Walking a nanobody through substitutions against a DUF4926 protein

The target is a DUF4926 domain-containing protein from Gemmatimonadota, and the chain shown may be only one domain of it. The binder is a nanobody, a single antibody domain that reaches its target mainly through three loops, CDR1 to CDR3. Each mutant below is built on the parent sequence, meaning the best design so far. Every structure here is modelled, and every verdict on binding comes from a computed judgment of the predicted interface, not from an experiment.

Target sequence: MRFQLDDTVRIVRLLVPERDVTGTSEHPPQPRVGDIGTIAADIGDDLYLVESNTDDGATLWMAECNAAEIELVERASQED

Starting nanobody: EVQLVESGGGLVQAGGSLRLSCVASGIISSNGLMAWYRQPPGNERDWVATIKGGITVYADSVKGRFTVSRDNAKNTLYLQMNSLEPEDTATYYCWDKGNKIWGQGTLVTVSS

Co-folded model of the target and the binder:
Amino acid sequence: MRFQLDDTVRIVRLLVPERDVTGTSEHPPQPRVGDIGTIAADIGDDLYLVESNTDDGATLWMAECNAAEIELVERASQED
Amino acid sequence: EVQLVESGGGLVQAGGSLRLSCVASGIISSNGLMAWYRQPPGNERDWVATIKGGITVYADSVKGRFTVSRDNAKNTLYLQMNSLEPEDTATYYCWDKGNKIWGQGTLVTVSS
Repeated sequence: MRFQLDDTVRIVRLLVPERDVTGTSEHPPQPRVGDIGTIAADIGDDLYLVESNTDDGATLWMAECNAAEIELVERASQED
Repeated sequence: EVQLVESGGGLVQAGGSLRLSCVASGIISSNGLMAWYRQPPGNERDWVATIKGGITVYADSVKGRFTVSRDNAKNTLYLQMNSLEPEDTATYYCWDKGNKIWGQGTLVTVSS
């Protein structure tokens, strides 16, 4: 149900046709179903900041995603 | 072992400004993701801003008023807070993704 900082997630659906994105490129691509990312922030109200990376670790896109758009792939290790 | 220490909090009147610092006592990736969070009294910790390299992202409630930046030579993350409102009262924490650690927090109180 809930996602934690640094969890690995997959985009499983898109609830909007287009959203604000940022990234290392001047024109980052939109998230696509199947993209893998990590939780960069818990925004609240079922919104999360998700970062998807290129193979070399740069930011492919970073965008706000609703919890309904993502599913957990791998939970981050927790340290108290 | 890396530790994060926040400072710069205090009491300020509404409309005022403060600059918070988060100093790391160890190796931190210069392009790694870091963030500021805040915990208002009696409430959950809320996201404020995220920085990675040249990318910055802000919570809607602070856009245009707060600026996150970092000085890699000083191993320090900053949060410049302007036009402060009583609703900004909270303990502010920094977070480093690379080491998965939080600082201890610094208290900001904004009086009306």

Residues are numbered sequentially along each chain as shown, so antibody numbering schemes do not apply. In the starting model, the nanobody's CDR2 covers a mixed patch of the target. Nanobody T50 and V57 rest on target L49, I55 sits against T22, G23 and T59, and K52 forms a salt bridge with E51 and hydrogen bonds with T59 and the backbone of G57. Framework residue W47 adds nonpolar contact with A41, I43 and L49. In CDR3, K97 and K100 both pair with the acidic D6, while W95, Y37 and W102 gather around L5. One blemish is nanobody D60, which lies near target E64, acid facing acid.

1. The first mutant carries I to Q at position 55, in CDR2. In the parent sequence, I55 is a nonpolar side chain touching T22, G23 and T59 of the target. The substitution is computed to be unfavorable. Q55 does gain a hydrogen bond to the backbone of G23, but it keeps contact with G23 alone. The likely reason is that one polar bond doesn't repay the lost nonpolar contact.

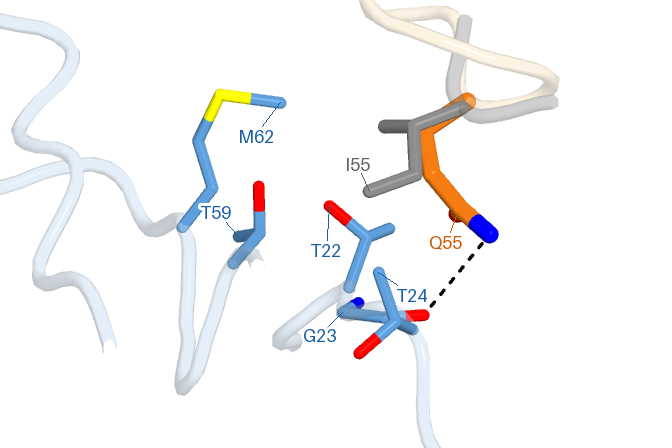
Close-up of I55Q, with the old side chain in gray, the new one in orange and target residues T22, G23, T24, T59 and M62 in blue. Each close-up shows one of several predicted models, with close polar atoms joined by dashes; a bond that most other predictions lack is treated as absent in the text.

2. Next comes T to I at position 50, at the start of CDR2, where T50 rests against target L49. This one is predicted to be tolerated, with no real change from the parent sequence. I50 leans on A40 instead of L49, and nearby I55 loses its contact with T22. Probably the extra nonpolar bulk brings nothing new overall, since one small contact is traded for another.

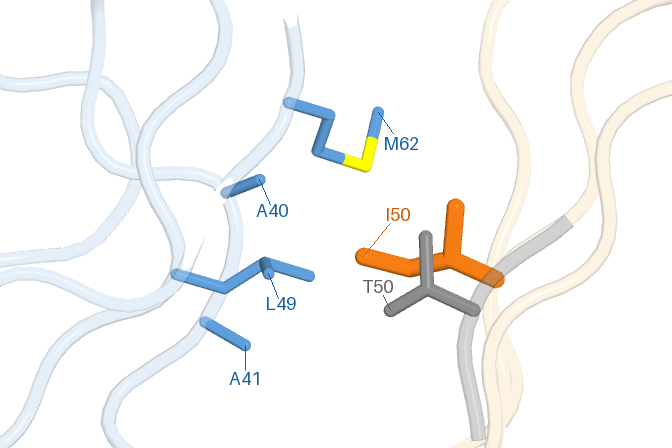
Close-up of T50I, with target residues A40, A41, L49 and M62.

3. This mutant has K to E at position 97, in CDR3. K97 sits against D6, forms salt bridges with D6 and E51, and hydrogen-bonds to T38. The substitution is favored by the calculation, and K97E becomes part of the parent sequence. That is surprising on charge grounds: E97 still touches D6, but now sits as a negative charge close to two target acids. K52 also loses its hydrogen bonds to G57 and T59, while L33 gains contact with A40. The contacts don't explain the improvement, and it would be unwise to read it as a liking for negative charge here.

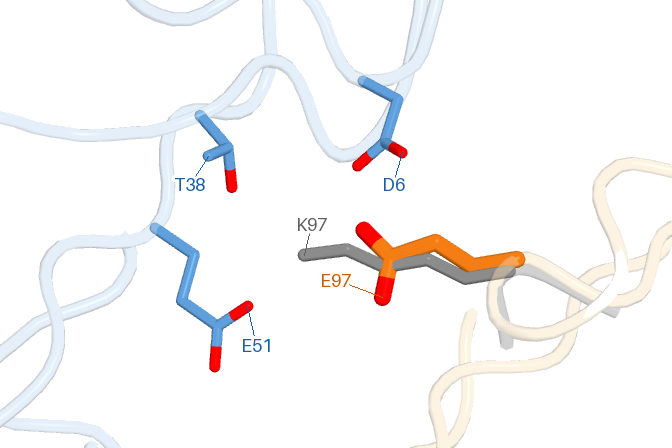
Close-up of K97E, with target residues D6, T38 and E51.

4. Here S becomes F at position 29, in CDR1. S29 has no steady contact with the target. The calculation sees no meaningful difference, so the parent sequence stays as it was. F29 finds no steady contact either, which probably accounts for the flat result: a large aromatic ring can add little where it has nothing to touch.

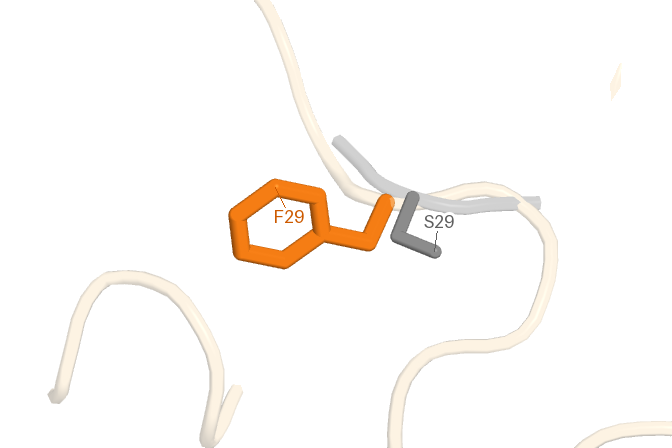
Close-up of S29F, a position with no target residue close enough to be drawn.

5. The substitution is V to A at position 57, toward the end of CDR2. V57 rests on target L49. Trimming it is predicted to be severely damaging, and the parent sequence is kept. A57 still touches L49, so the contact shrinks rather than disappears. The smaller side chain offers less nonpolar surface to the leucine, which fits the direction of the result, though perhaps not all of its size.

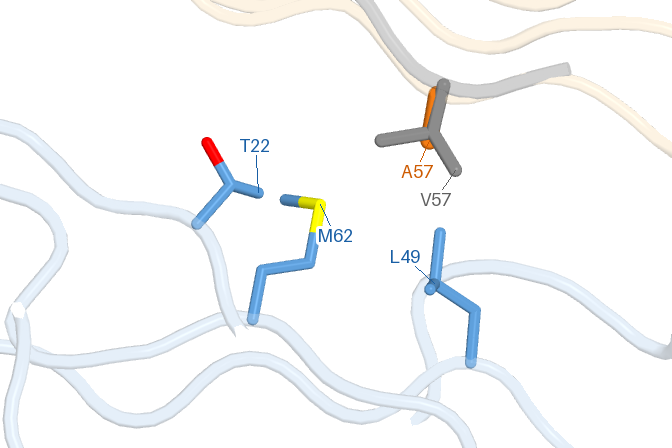
Close-up of V57A, with target residues T22, L49 and M62.

6. Position 55 returns, this time with I to E. As before, the isoleucine being replaced lies against T22, G23 and T59. The outcome is computed to be strongly unfavorable. E55 stays in touch with T22 and G23 but loses T59, and it makes no polar bond in exchange. A likely cause is the cost of placing a charged group in a contact that had been nonpolar, with no partner to balance it.

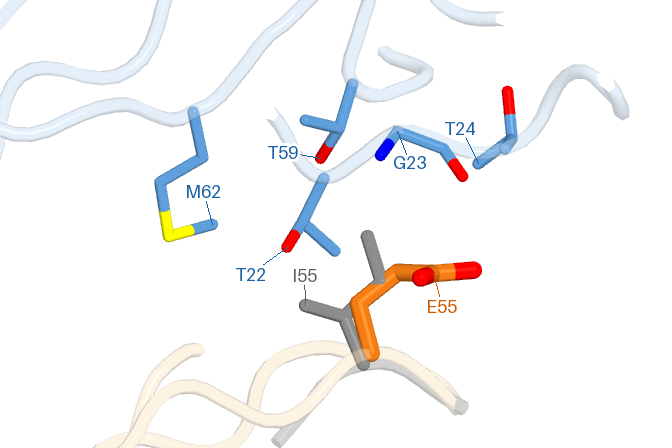
Close-up of I55E, with target residues T22, G23, T24, T59 and M62.

7. In CDR3, G is changed to A at position 98. G98 has no steady contact with the target. The mutant is predicted to be tolerated, about level with the parent sequence, which does not change. A98 makes no contact of its own, although the nanobody's Y37 loses a hydrogen bond to the backbone of target D42. Adding one methyl group away from the target is a small change, and that lost bond seems to matter little in the prediction.

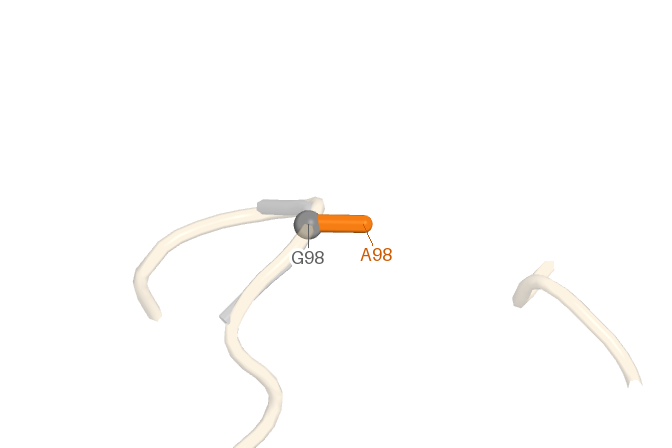
Close-up of G98A, a position with no target residue close enough to be drawn.

8. This mutant carries L to V at position 33, in CDR1. L33 rests against A40 of the target. The substitution is disfavored by the calculation, so leucine stays. V33 only grazes A40 and E51. Valine is one carbon shorter, and the simplest inference is that it fills the space beside A40 less well.

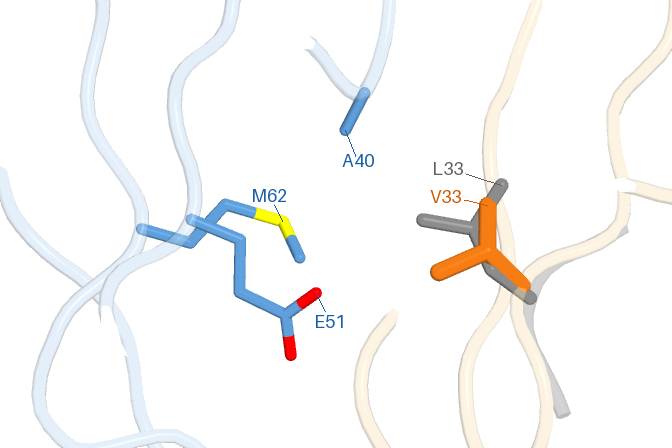
Close-up of L33V, with target residues A40, E51 and M62.

9. Late in CDR3, K is changed to R at position 100. K100 touches D6 and forms a salt bridge with it. The calculation finds the mutant advantageous, and R100 joins E97 in the parent sequence. The salt bridge with D6 survives, and R100 adds contact with A76 and a hydrogen bond to the backbone of S77. Arginine keeps the positive charge while offering a larger group with more ways to hydrogen-bond, which probably lets it serve D6 and the neighboring loop together.

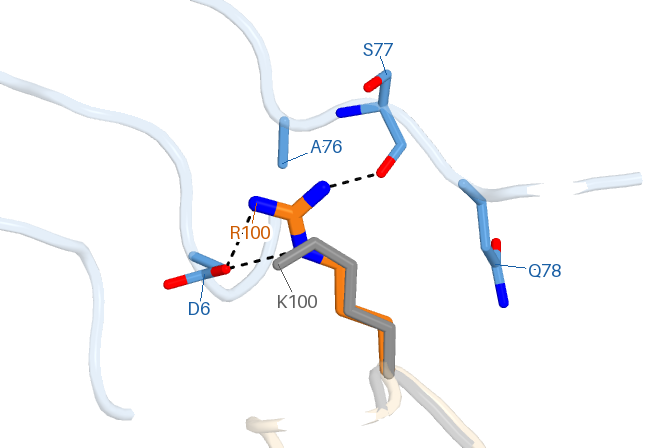
Close-up of K100R, with target residues D6, A76, S77 and Q78.

10. T to I at position 50 is tried again, now beside E97 and R100. T50 still rests on L49. In this background the substitution is predicted to be damaging, and threonine is retained. The contact change is the familiar one, with I50 touching A40 instead of L49. Since the same swap was neutral earlier, the contacts alone don't say why it costs more here.

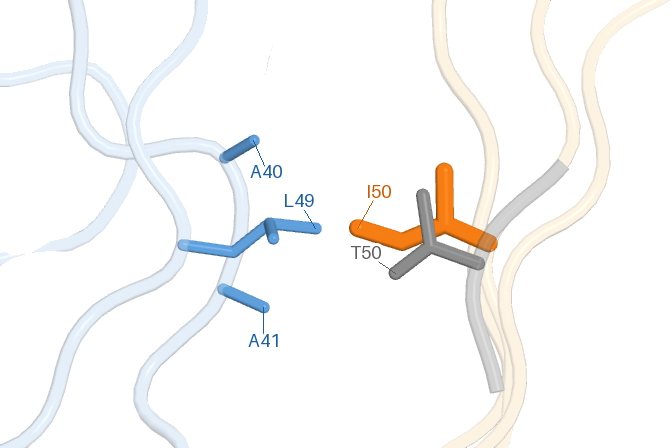
Close-up of T50I in the later background, with target residues A40, A41 and L49.

11. At position 55 the substitution is now I to S. In the current parent sequence, I55 contacts G23 and T59. The mutant is heavily disfavored by the calculation. S55 makes only glancing contact with T22 and G23, and R100 loses its touch on A76. Serine is both small and polar, so it probably gives up most of the nonpolar contact that isoleucine supplies.

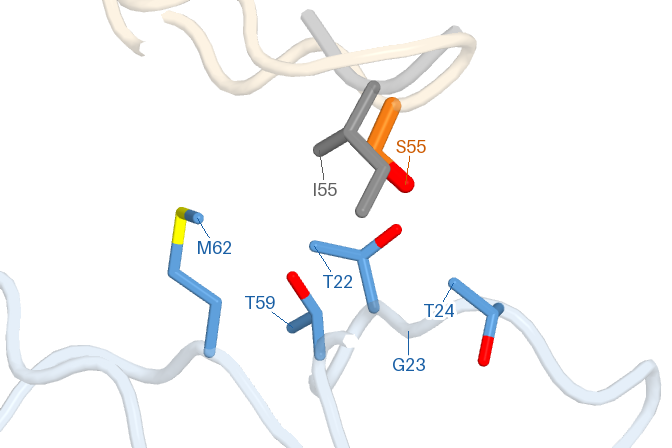
Close-up of I55S, with target residues T22, G23, T24, T59 and M62.

12. Position 97 now goes from E to S. E97 touches D6 but holds its negative charge near both D6 and E51. The result is computed to be neutral, and the parent sequence keeps its glutamate. S97 removes the like charges and hydrogen-bonds to D6, yet loses the broader contact with that residue. A plausible reading is that the relief in charge and the loss of size roughly cancel.

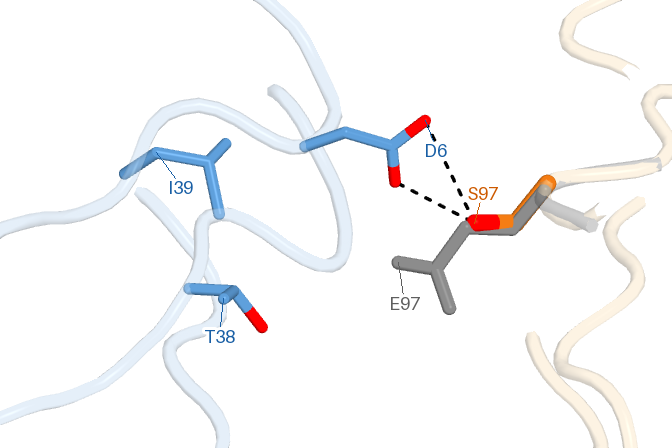
Close-up of E97S, with target residues D6, T38 and I39.

13. L to I at position 33 revisits CDR1, where leucine rests on A40. This is predicted to be tolerated, neither better nor worse than the parent sequence. I33 keeps the contact with A40, and K52 regains its hydrogen bonds to T59 and the backbone of G57. Isoleucine matches leucine in size and greasiness, which likely explains why it holds its place where valine did not.

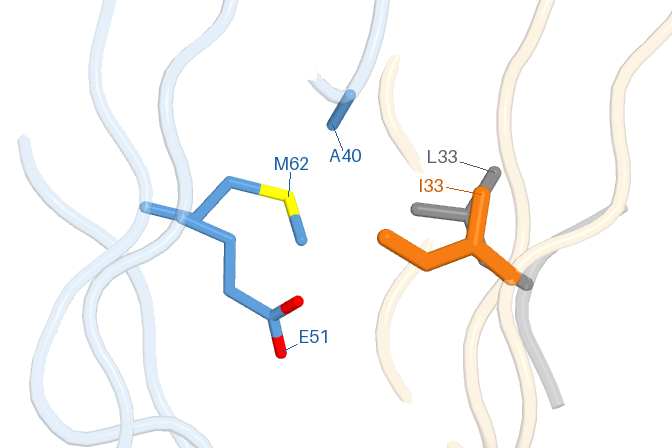
Close-up of L33I, with target residues A40, E51 and M62.

14. The substitution is E to Q at position 97, replacing the glutamate that touches D6 and sits near E51. It is computed to be favorable, and Q97 enters the parent sequence. Q97 keeps its contact with D6, adds a hydrogen bond to it, and forms another to the backbone of I39. K52 also regains its bond to the backbone of G57. Glutamine is nearly the same size as glutamate but uncharged, so it can probably bond beside the acids without repelling them.

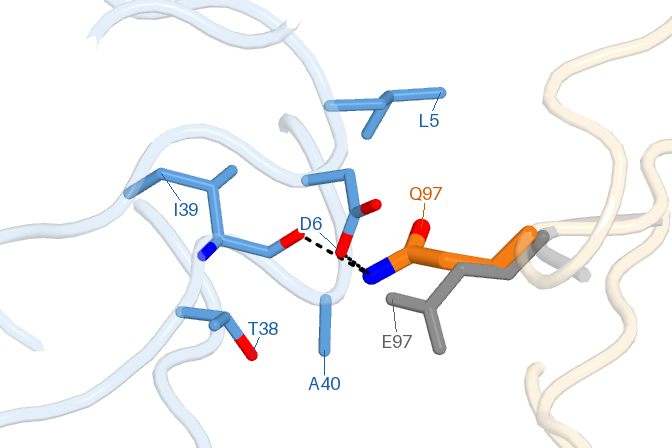
Close-up of E97Q, with target residues L5, D6, T38, I39 and A40.

15. In CDR2, K is changed to N at position 52. K52 lies against E51, forms a salt bridge with it, and hydrogen-bonds to the backbone of G57. The mutant is predicted to be damaging, and lysine remains. N52 keeps a hydrogen bond to E51 but loses the salt bridge and the bond to G57, while T50 loses contact with L49. The shorter, neutral side chain probably cannot replace lysine's charge and reach.

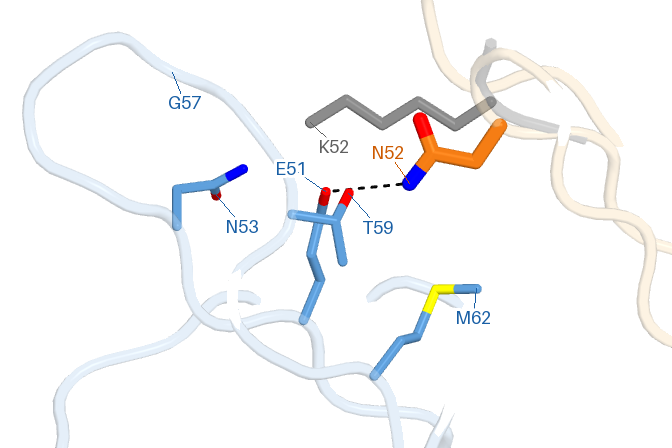
Close-up of K52N, with target residues E51, N53, G57, T59 and M62.

16. The last mutant has N to S at position 99, in CDR3. N99 makes no steady contact with the target. The calculation rates the two about equal, so asparagine stays. S99 makes no steady contact either, and swapping one small polar residue for another away from the interface gives little reason to expect a shift.

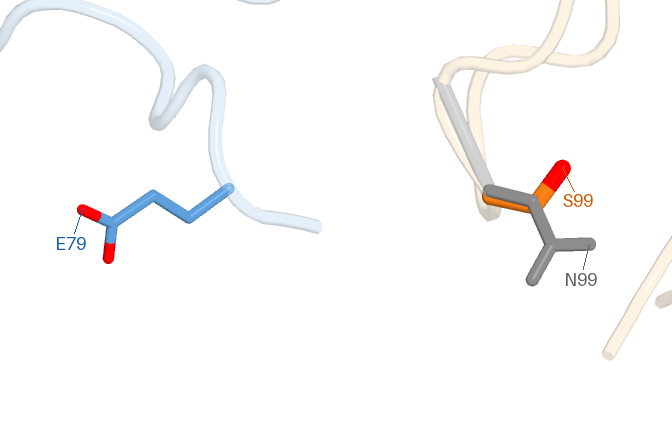
Close-up of N99S, with target residue E79.

The overall best is therefore the parent sequence after mutant 14, which differs from the start by K97Q and K100R. It is computed to be far better than the starting design, with a confidently predicted interface.

Final nanobody: EVQLVESGGGLVQAGGSLRLSCVASGIISSNGLMAWYRQPPGNERDWVATIKGGITVYADSVKGRFTVSRDNAKNTLYLQMNSLEPEDTATYYCWDQGNRIWGQGTLVTVSS

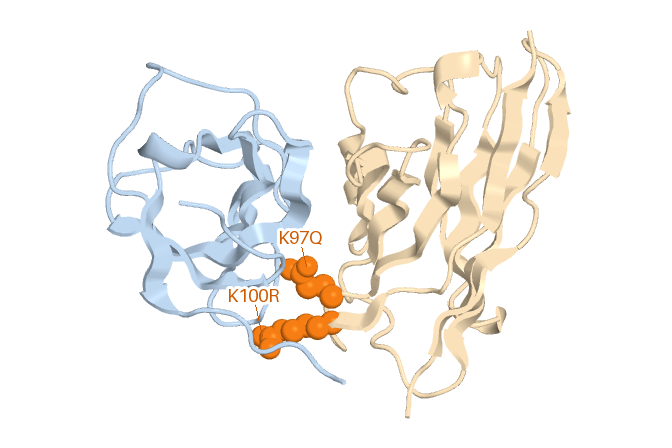
The whole final complex, with the target in pale blue, the nanobody in pale orange and the side chains that differ from the start shown as orange spheres.

What does this target want from a binder? The predictions favor a nonpolar CDR2 surface flanked by well-placed polar groups. Position 55 should stay isoleucine among the residues tried, since glutamine, glutamate and serine all lose out beside G23 and T59. Position 57 wants more bulk than alanine against L49. Position 33 accepts leucine or isoleucine next to A40, while valine appears too short. Threonine is the safer choice at 50, because isoleucine ranges from neutral to damaging depending on the background.

Around the target's acids, the details matter. Position 52 favors lysine, which pairs with E51, over asparagine. Position 100 favors arginine, which holds D6 and also reaches A76 and S77. Position 97 is subtler: glutamine does best, glutamate and serine come out about level, and the original lysine trails glutamate despite its salt bridges. An uncharged side chain long enough to hydrogen-bond with D6 and I39 looks most suitable, though why lysine lags remains unclear. Changes at 29, 98 and 99, which have no steady target contact, leave the prediction about where it was, so the contacting positions are the better place to spend effort.